User: How can a small helical protein cover a patch of exposed hydrophobic side chains while accommodating the charged groups all around it? The site is on the disulfide bond formation protein DsbA from an unclassified Streptomyces.

The target sequence is MSDSSSAHAPVPVLDVWCELQCPDCRTALDDLRALRARYGDRLELRLRHFPLEKHPHSFAAAQAAEEAAEQGQGWPYVEAVLGRVERLAREGEPVLIEVARELGLDDEEFDTALIDGRHILIVDADHAEGKAIGVTGTPTYVVGGELLDGGKSQEGLRERIEEIVDRLLAEAGQGS

The starting minibinder is SEEARRALEALLDEAVAVAAKIDDPRDRPKALRELYQEFHEKHPGITFEEQEAAKPPFSEALRELGKKQRAERARRQ

Expert: Every structure here is modeled, so each effect on binding is a prediction, not a measurement. The binder's second and third helices lie over target Ile120, Leu121 and Ala125. Around that patch, binder Glu49, Lys55 and Arg63 form salt bridges with target Arg46, Glu66 and Glu109, respectively. Each step is compared with the working design, the best one so far.

User: What does Pro25Tyr + Phe48Glu do?

Expert: Computed binding goes down sharply. Binder Pro25 originally grazes target Ile115, and binder Phe48 rests against target Arg46 and Arg48. Glutamate might seem suited to those arginines, but the variant has no reliable placement from which to read a cause.

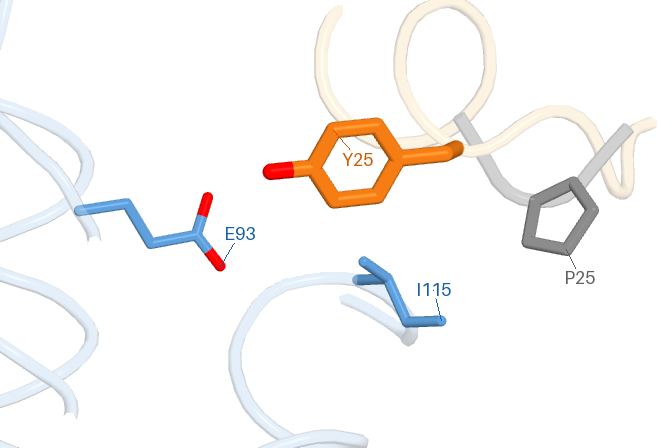
Pro25Tyr is overlaid on the earlier pose, with the old side chain gray, the new one orange, and target Glu93 and Ile115 blue. Each close-up shows one of several predicted models, with close polar atoms joined by dashes; only those that persist from model to model count as bonds in the text.

User: And Arg28Met + Phe48Tyr?

Expert: This scores above the start and becomes the working design. Binder Tyr48 keeps the packing against target Arg46 and Arg48, while Met28 only brushes target Asp116, where the arginine packed. A hydroxyl-bearing ring may suit this polar edge, but either replacement could supply the gain.

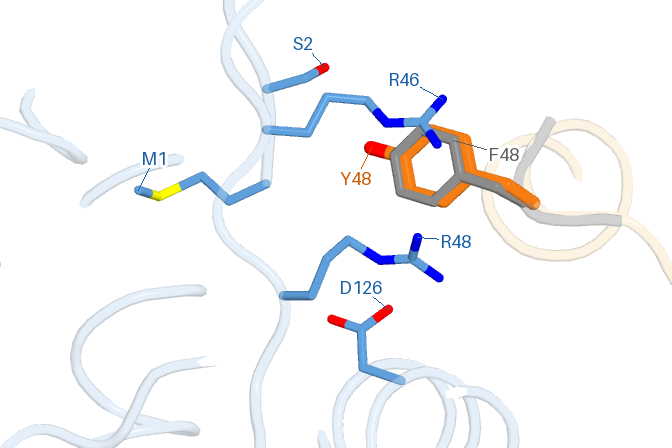
Phe48Tyr is shown with target Met1, Ser2, Arg46, Arg48 and Asp126.

User: How does Tyr36Phe + Tyr48Pro fare?

Expert: Predicted affinity falls steeply. Binder Phe36 still meets target Ile120, Leu121 and Asp124, but Pro48 trades the target arginines for Glu129, and the salt bridges to target Arg46 and Glu66 disappear. Proline may unsettle the third helix as well as removing an aromatic surface.

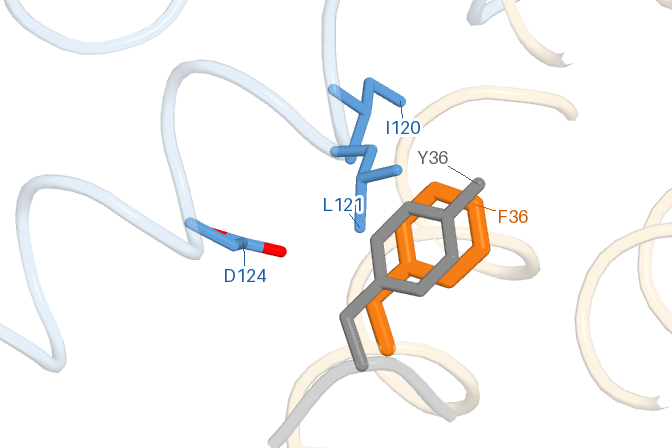
Tyr36Phe appears beside target Ile120, Leu121 and Asp124.

User: What about His40Ser + Phe58Ile + Leu62Ile?

Expert: It scores far below the working design. Beforehand, binder His40 covers target Asp124, Ala125 and Ala128, while binder Phe58 and Leu62 meet target Leu121 and Arg118, respectively. Smaller or beta-branched side chains may fit poorly, though the variant's position is too uncertain to tell.

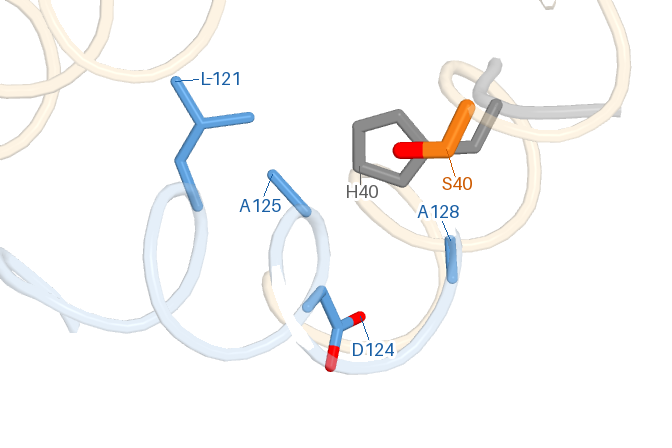
His40Ser is superimposed on the earlier pose near target Leu121, Asp124, Ala125 and Ala128.

User: What follows from Arg33Ser + Tyr36Lys + Tyr48Ile?

Expert: The combination is expected to hurt greatly. It removes binder Arg33, which touches target Phe59 and pairs with target Asp124, along with the rings lying on the hydrophobic patch and the target arginines. No dependable bound arrangement emerges, and the losses cannot be separated.

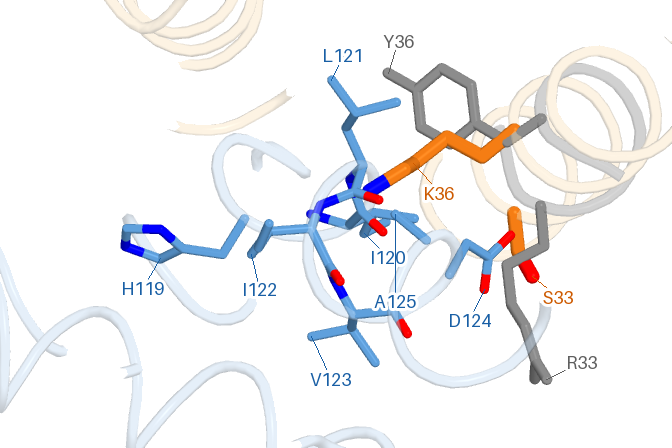
Tyr36Lys + Arg33Ser is laid onto the earlier pose beside target His119 through Ala125.

User: And Tyr36Phe + Ala54Pro?

Expert: Computed binding goes far down. Binder Tyr36 loses its hydroxyl, and Ala54, which skims target Leu121, becomes a residue unable to donate a helical backbone hydrogen bond. Distortion of the third helix is plausible, but there is no trustworthy pose to confirm it.

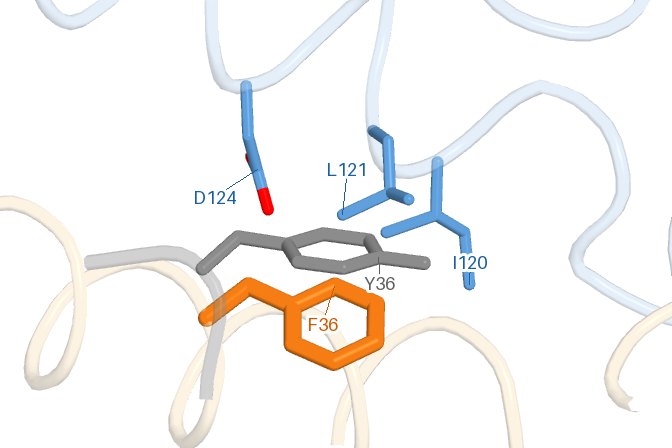
Target Ile120, Leu121 and Asp124 surround Tyr36Phe.

User: What happens with Pro29Gln + Ser59Glu + Leu62Met?

Expert: Predicted affinity rises, and all three replacements carry forward. Binder Gln29 keeps proline's contact with target Ile120 and adds hydrogen bonds to target Gln63 and the backbone of Leu114 and Ile115. Binder Glu59 settles more closely against target Arg118 and His119, despite the like charge of nearby target Glu70. Binder Met62 reaches target Gly117 as well as Arg118, while binder Leu32 leaves that glycine. The amide's bonds are an attractive explanation, though this step does not isolate them.

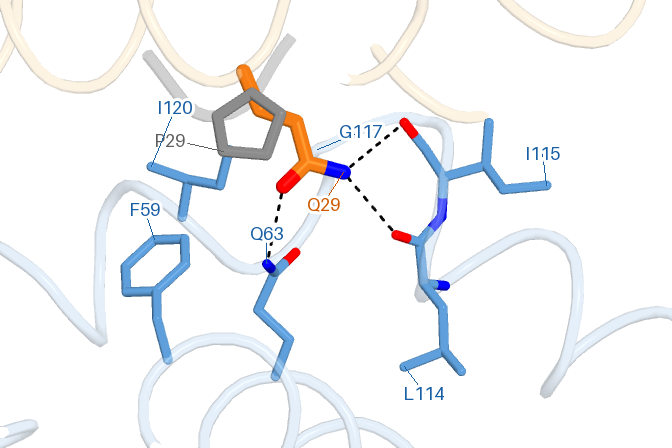
Pro29Gln is shown among target Phe59, Gln63, Leu114, Ile115, Gly117 and Ile120.

User: How about Arg's return in Met28Arg + Tyr36Phe + Glu59Ser?

Expert: That scores below the working design. Binder Arg28 gains a hydrogen bond to the backbone of target Ile115 as binder Gln29 loses its own, suggesting competition. Binder Phe36 retains the tyrosine's partners, but Ser59 gives up target His119, and packing on target Gly117 and Thr112 also goes.

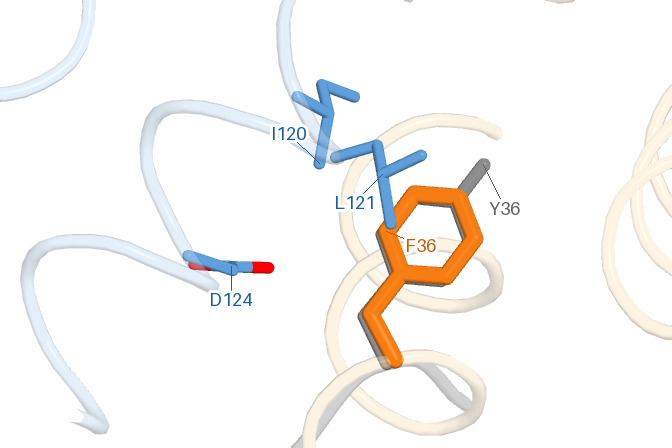
Tyr36Phe is drawn with target Ile120, Leu121 and Asp124.

User: What does Leu11Phe + Gln29Met + Phe58Ile give?

Expert: A large fall in predicted affinity. Binder Phe11, in the first helix, moves into firmer contact with target Leu121, which binder Ile58 still touches. Binder Met29 keeps target Ile120 but loses glutamine's hydrogen bonds, a likely cost. Binder His40 also slips off target Asp124 and Ala125.

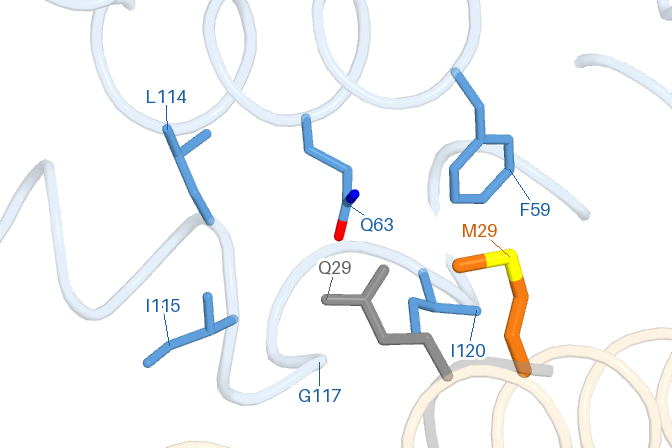
Gln29Met appears with target Gln63, Leu114, Ile115 and Ile120.

User: And Gln37Ser + His40Phe + Gln51Val?

Expert: Computed binding goes up, making this the working design. Binder Phe40 keeps histidine's partners and adds target Leu121. Binder Val51 covers target Leu121, Ile122 and Ala125, where glutamine met only the alanine. Binder position 37 makes no lasting contact either way. Fuller hydrophobic coverage of the target helix probably explains the gain, although the individual shares are unknown.

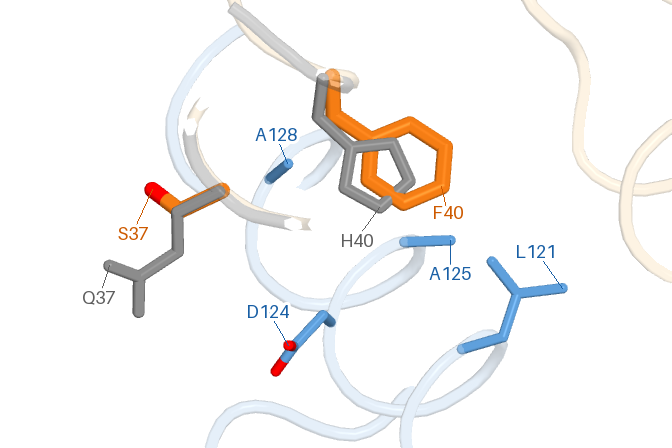
His40Phe + Gln37Ser is shown with target Leu121, Asp124, Ala125 and Ala128.

User: What is the effect of Gln29Ala + Phe40Arg + Glu59Thr?

Expert: It is expected to hurt badly. Binder Ala29 cannot make the amide's hydrogen bonds, Arg40 retains only target Ala128, and binder Thr59 only target Arg118. The salt bridge to target Arg46 also breaks. Polar anchoring and hydrophobic coverage seem to suffer together.

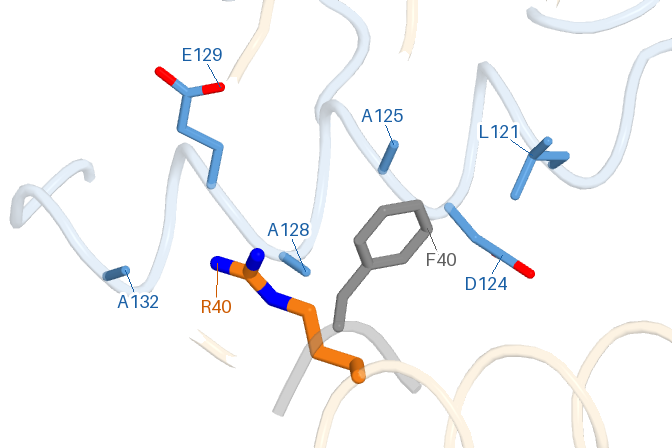
Phe40Arg is drawn near target Leu121, Asp124, Ala125, Ala128 and Glu129.

User: How does Leu32Phe + Tyr48Arg + Met62Val compare?

Expert: It scores below the working design. Binder Phe32 adds target Gly117, while binder Val62 exchanges that glycine for target Asp116. The binder's new Arg48 forms salt bridges with target Glu66 and Asp126, but loses tyrosine's packing on target Arg46 and its hydrogen bond to the backbone of target Met1. It also sits near the target's own Arg48, so repulsion may offset the new pairings.

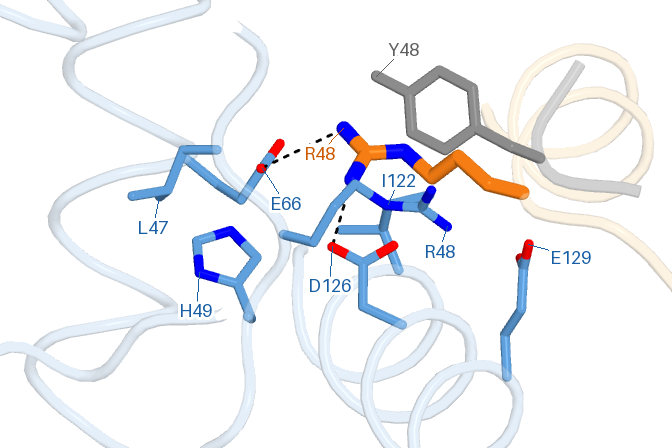
Tyr48Arg appears among target Arg48, Glu66, Ile122, Asp126 and Glu129.

User: What about Glu59Ser + Met62Leu?

Expert: Predicted affinity is essentially unchanged, and the working design keeps Glu59 and Met62. Binder Ser59 only skims target Arg118 and His119 but avoids the like charge at target Glu70. Binder Leu62 holds target Arg118 without Gly117. Since these reversions together cost little, Pro29Gln probably supplied most of the gain when the three arrived together.

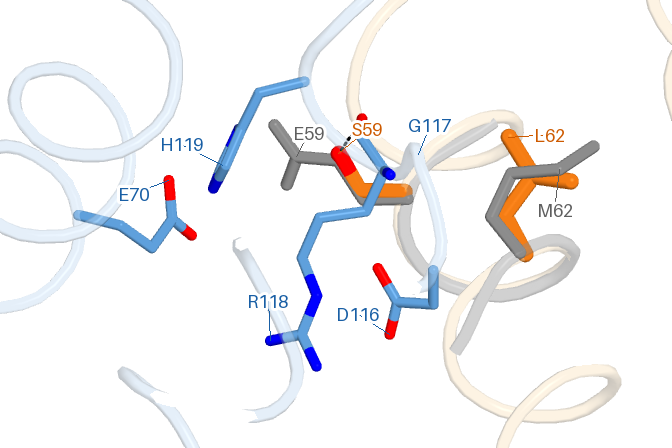
Met62Leu + Glu59Ser is shown with target Glu70 and Asp116 through His119.

User: And Leu11Arg + Phe40Asn + Glu59Trp?

Expert: Computed binding goes down a long way. Neither binder Arg11 nor Asn40 holds a stable contact, so the phenylalanine's packing is gone. Binder Trp59 reaches target Arg118 and Leu121, but the pose shifts, and binder Gln29 and Leu32 leave target Ile120. The added bulk apparently cannot make up for those losses.

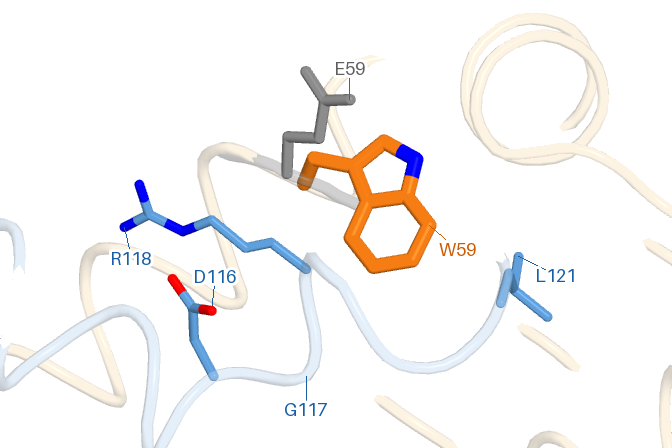
Glu59Trp is shown near target Asp116, Gly117, Arg118 and Leu121, with the old binder laid onto the new pose.

User: What comes of Arg33Gln + Tyr36Arg + Phe40Trp?

Expert: The variant scores far below the working design. Binder Trp40 preserves phenylalanine's contacts, while Gln33 loosens from target Phe59. Binder Arg36 gains a salt bridge with target Asp124 but abandons Ile120 and Leu121, and binder Gln29 loses target Gln63. This suggests that a charge pair is a poor substitute for ring packing here.

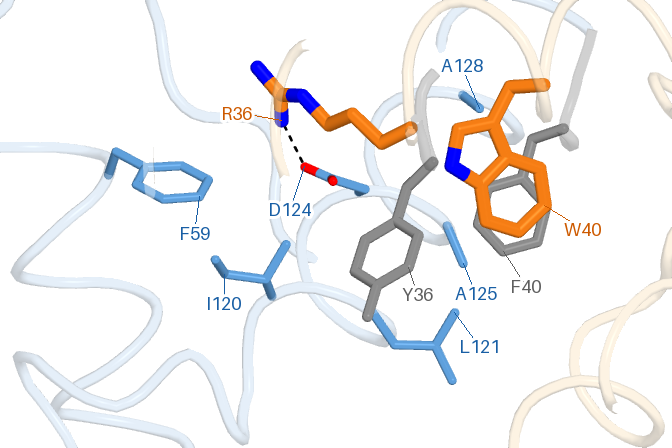
Phe40Trp + Tyr36Arg appears with target Phe59, Ile120, Leu121, Asp124, Ala125 and Ala128.

User: How does Gln29Ala + Phe40Tyr + Arg63Pro turn out?

Expert: Predicted affinity falls heavily. Binder Ala29 again forfeits the hydrogen bonds, Tyr40 loses target Asp124, and binder Pro63 drops the salt bridge to target Glu109. Proline may also strain the third helix, leaving several plausible causes.

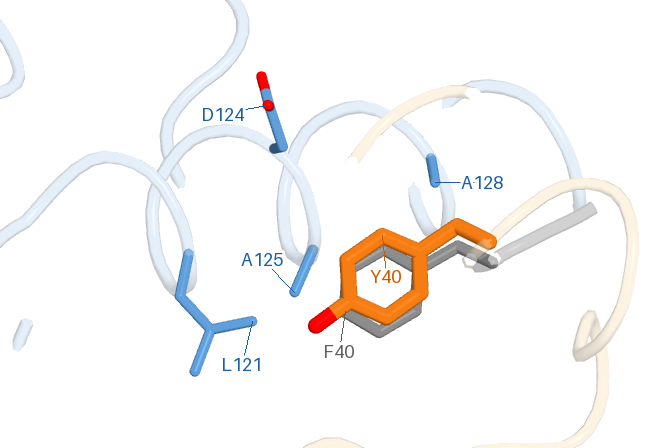
Phe40Tyr is drawn beside target Leu121, Asp124, Ala125 and Ala128.

User: What does Tyr48Arg + Glu72Lys do?

Expert: The pair is expected to hurt. Binder Arg48 again pairs with target Glu66 and Asp126 while sitting close to target Arg48. Meanwhile, binder Lys55 loses its bridge to that same Glu66, and binder Phe58 leaves target Leu121. Binder position 72 has no persistent contact before or after, so the arginine is the likelier cause, perhaps by displacing an existing partner.

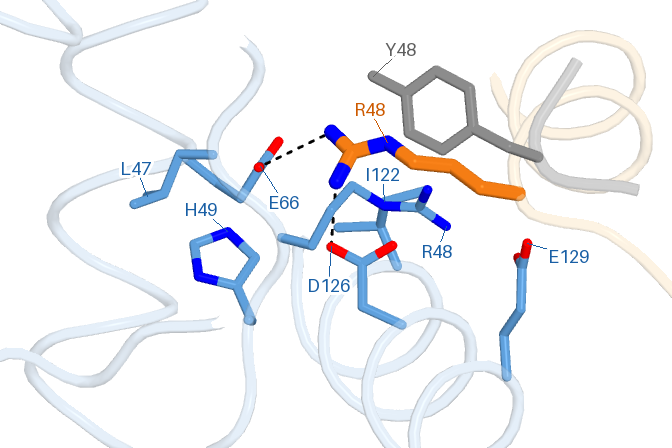
Target Arg48, Glu66, Ile122, Asp126 and Glu129 are drawn around Tyr48Arg.

User: And Phe40Ile + Phe58Asp?

Expert: Computed binding goes down sharply. Binder Ile40 no longer reaches target Ala128, and binder Asp58 loses the ring's contact with target Leu121. Binder Tyr48 also comes away from the target arginines. A carboxylate probably suits the hydrophobic patch poorly, though both replacements may contribute.

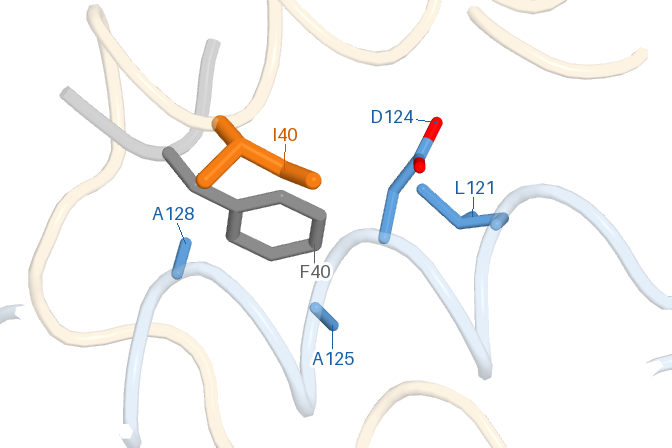
Phe40Ile is shown with target Leu121, Asp124, Ala125 and Ala128.

User: Which design comes out best overall?

Expert: The one combining Arg28Met + Phe48Tyr, Pro29Gln + Ser59Glu + Leu62Met, and Gln37Ser + His40Phe + Gln51Val. It scores far above the start, and its interface is modeled with confidence.

Its sequence is SEEARRALEALLDEAVAVAAKIDDPRDMQKALRELYSEFFEKHPGITYEEVEAAKPPFEEAMRELGKKQRAERARRQ

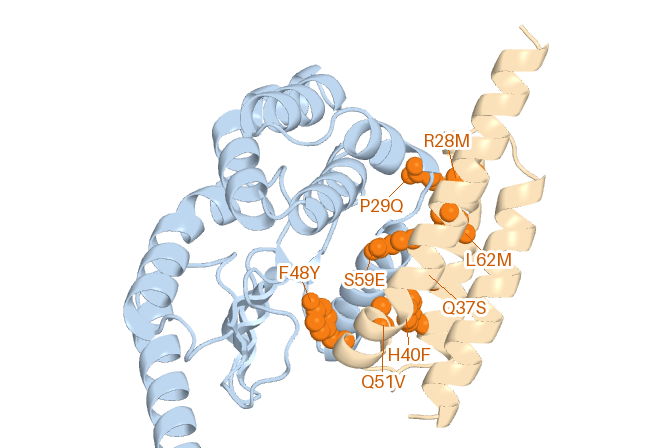
The whole final complex shows the target in pale blue and the binder in pale orange, with side chains that differ from the start as orange spheres.

User: So what does this target want from a binder?

Expert: The predictions favor hydrophobic coverage centered on target Leu121, supplied by aromatic rings at binder Tyr36, Phe40 and Phe58 and a compact Val51, with binder Leu32 on neighboring target Ile120. At one edge they favor binder Gln29, whose amide bonds to target Gln63 and the nearby backbone. At the other they favor binder Tyr48, a neutral ring against target Arg46 and Arg48. Binder Glu49, Lys55 and Arg63 maintain the surrounding salt bridges, while positions 59 and 62 accept either glutamate with methionine or serine with leucine.

They disfavor charged or small polar residues in place of the central rings, loss of the amide at binder position 29, arginine at 48, and new prolines in the third helix. Every variant with Tyr36Phe also fares worse, so the hydroxyl seems worth keeping. Because the replacements come in groups, these preferences remain inferences. Across them, a new salt bridge is not expected to help when it comes at the expense of established packing and hydrogen bonds.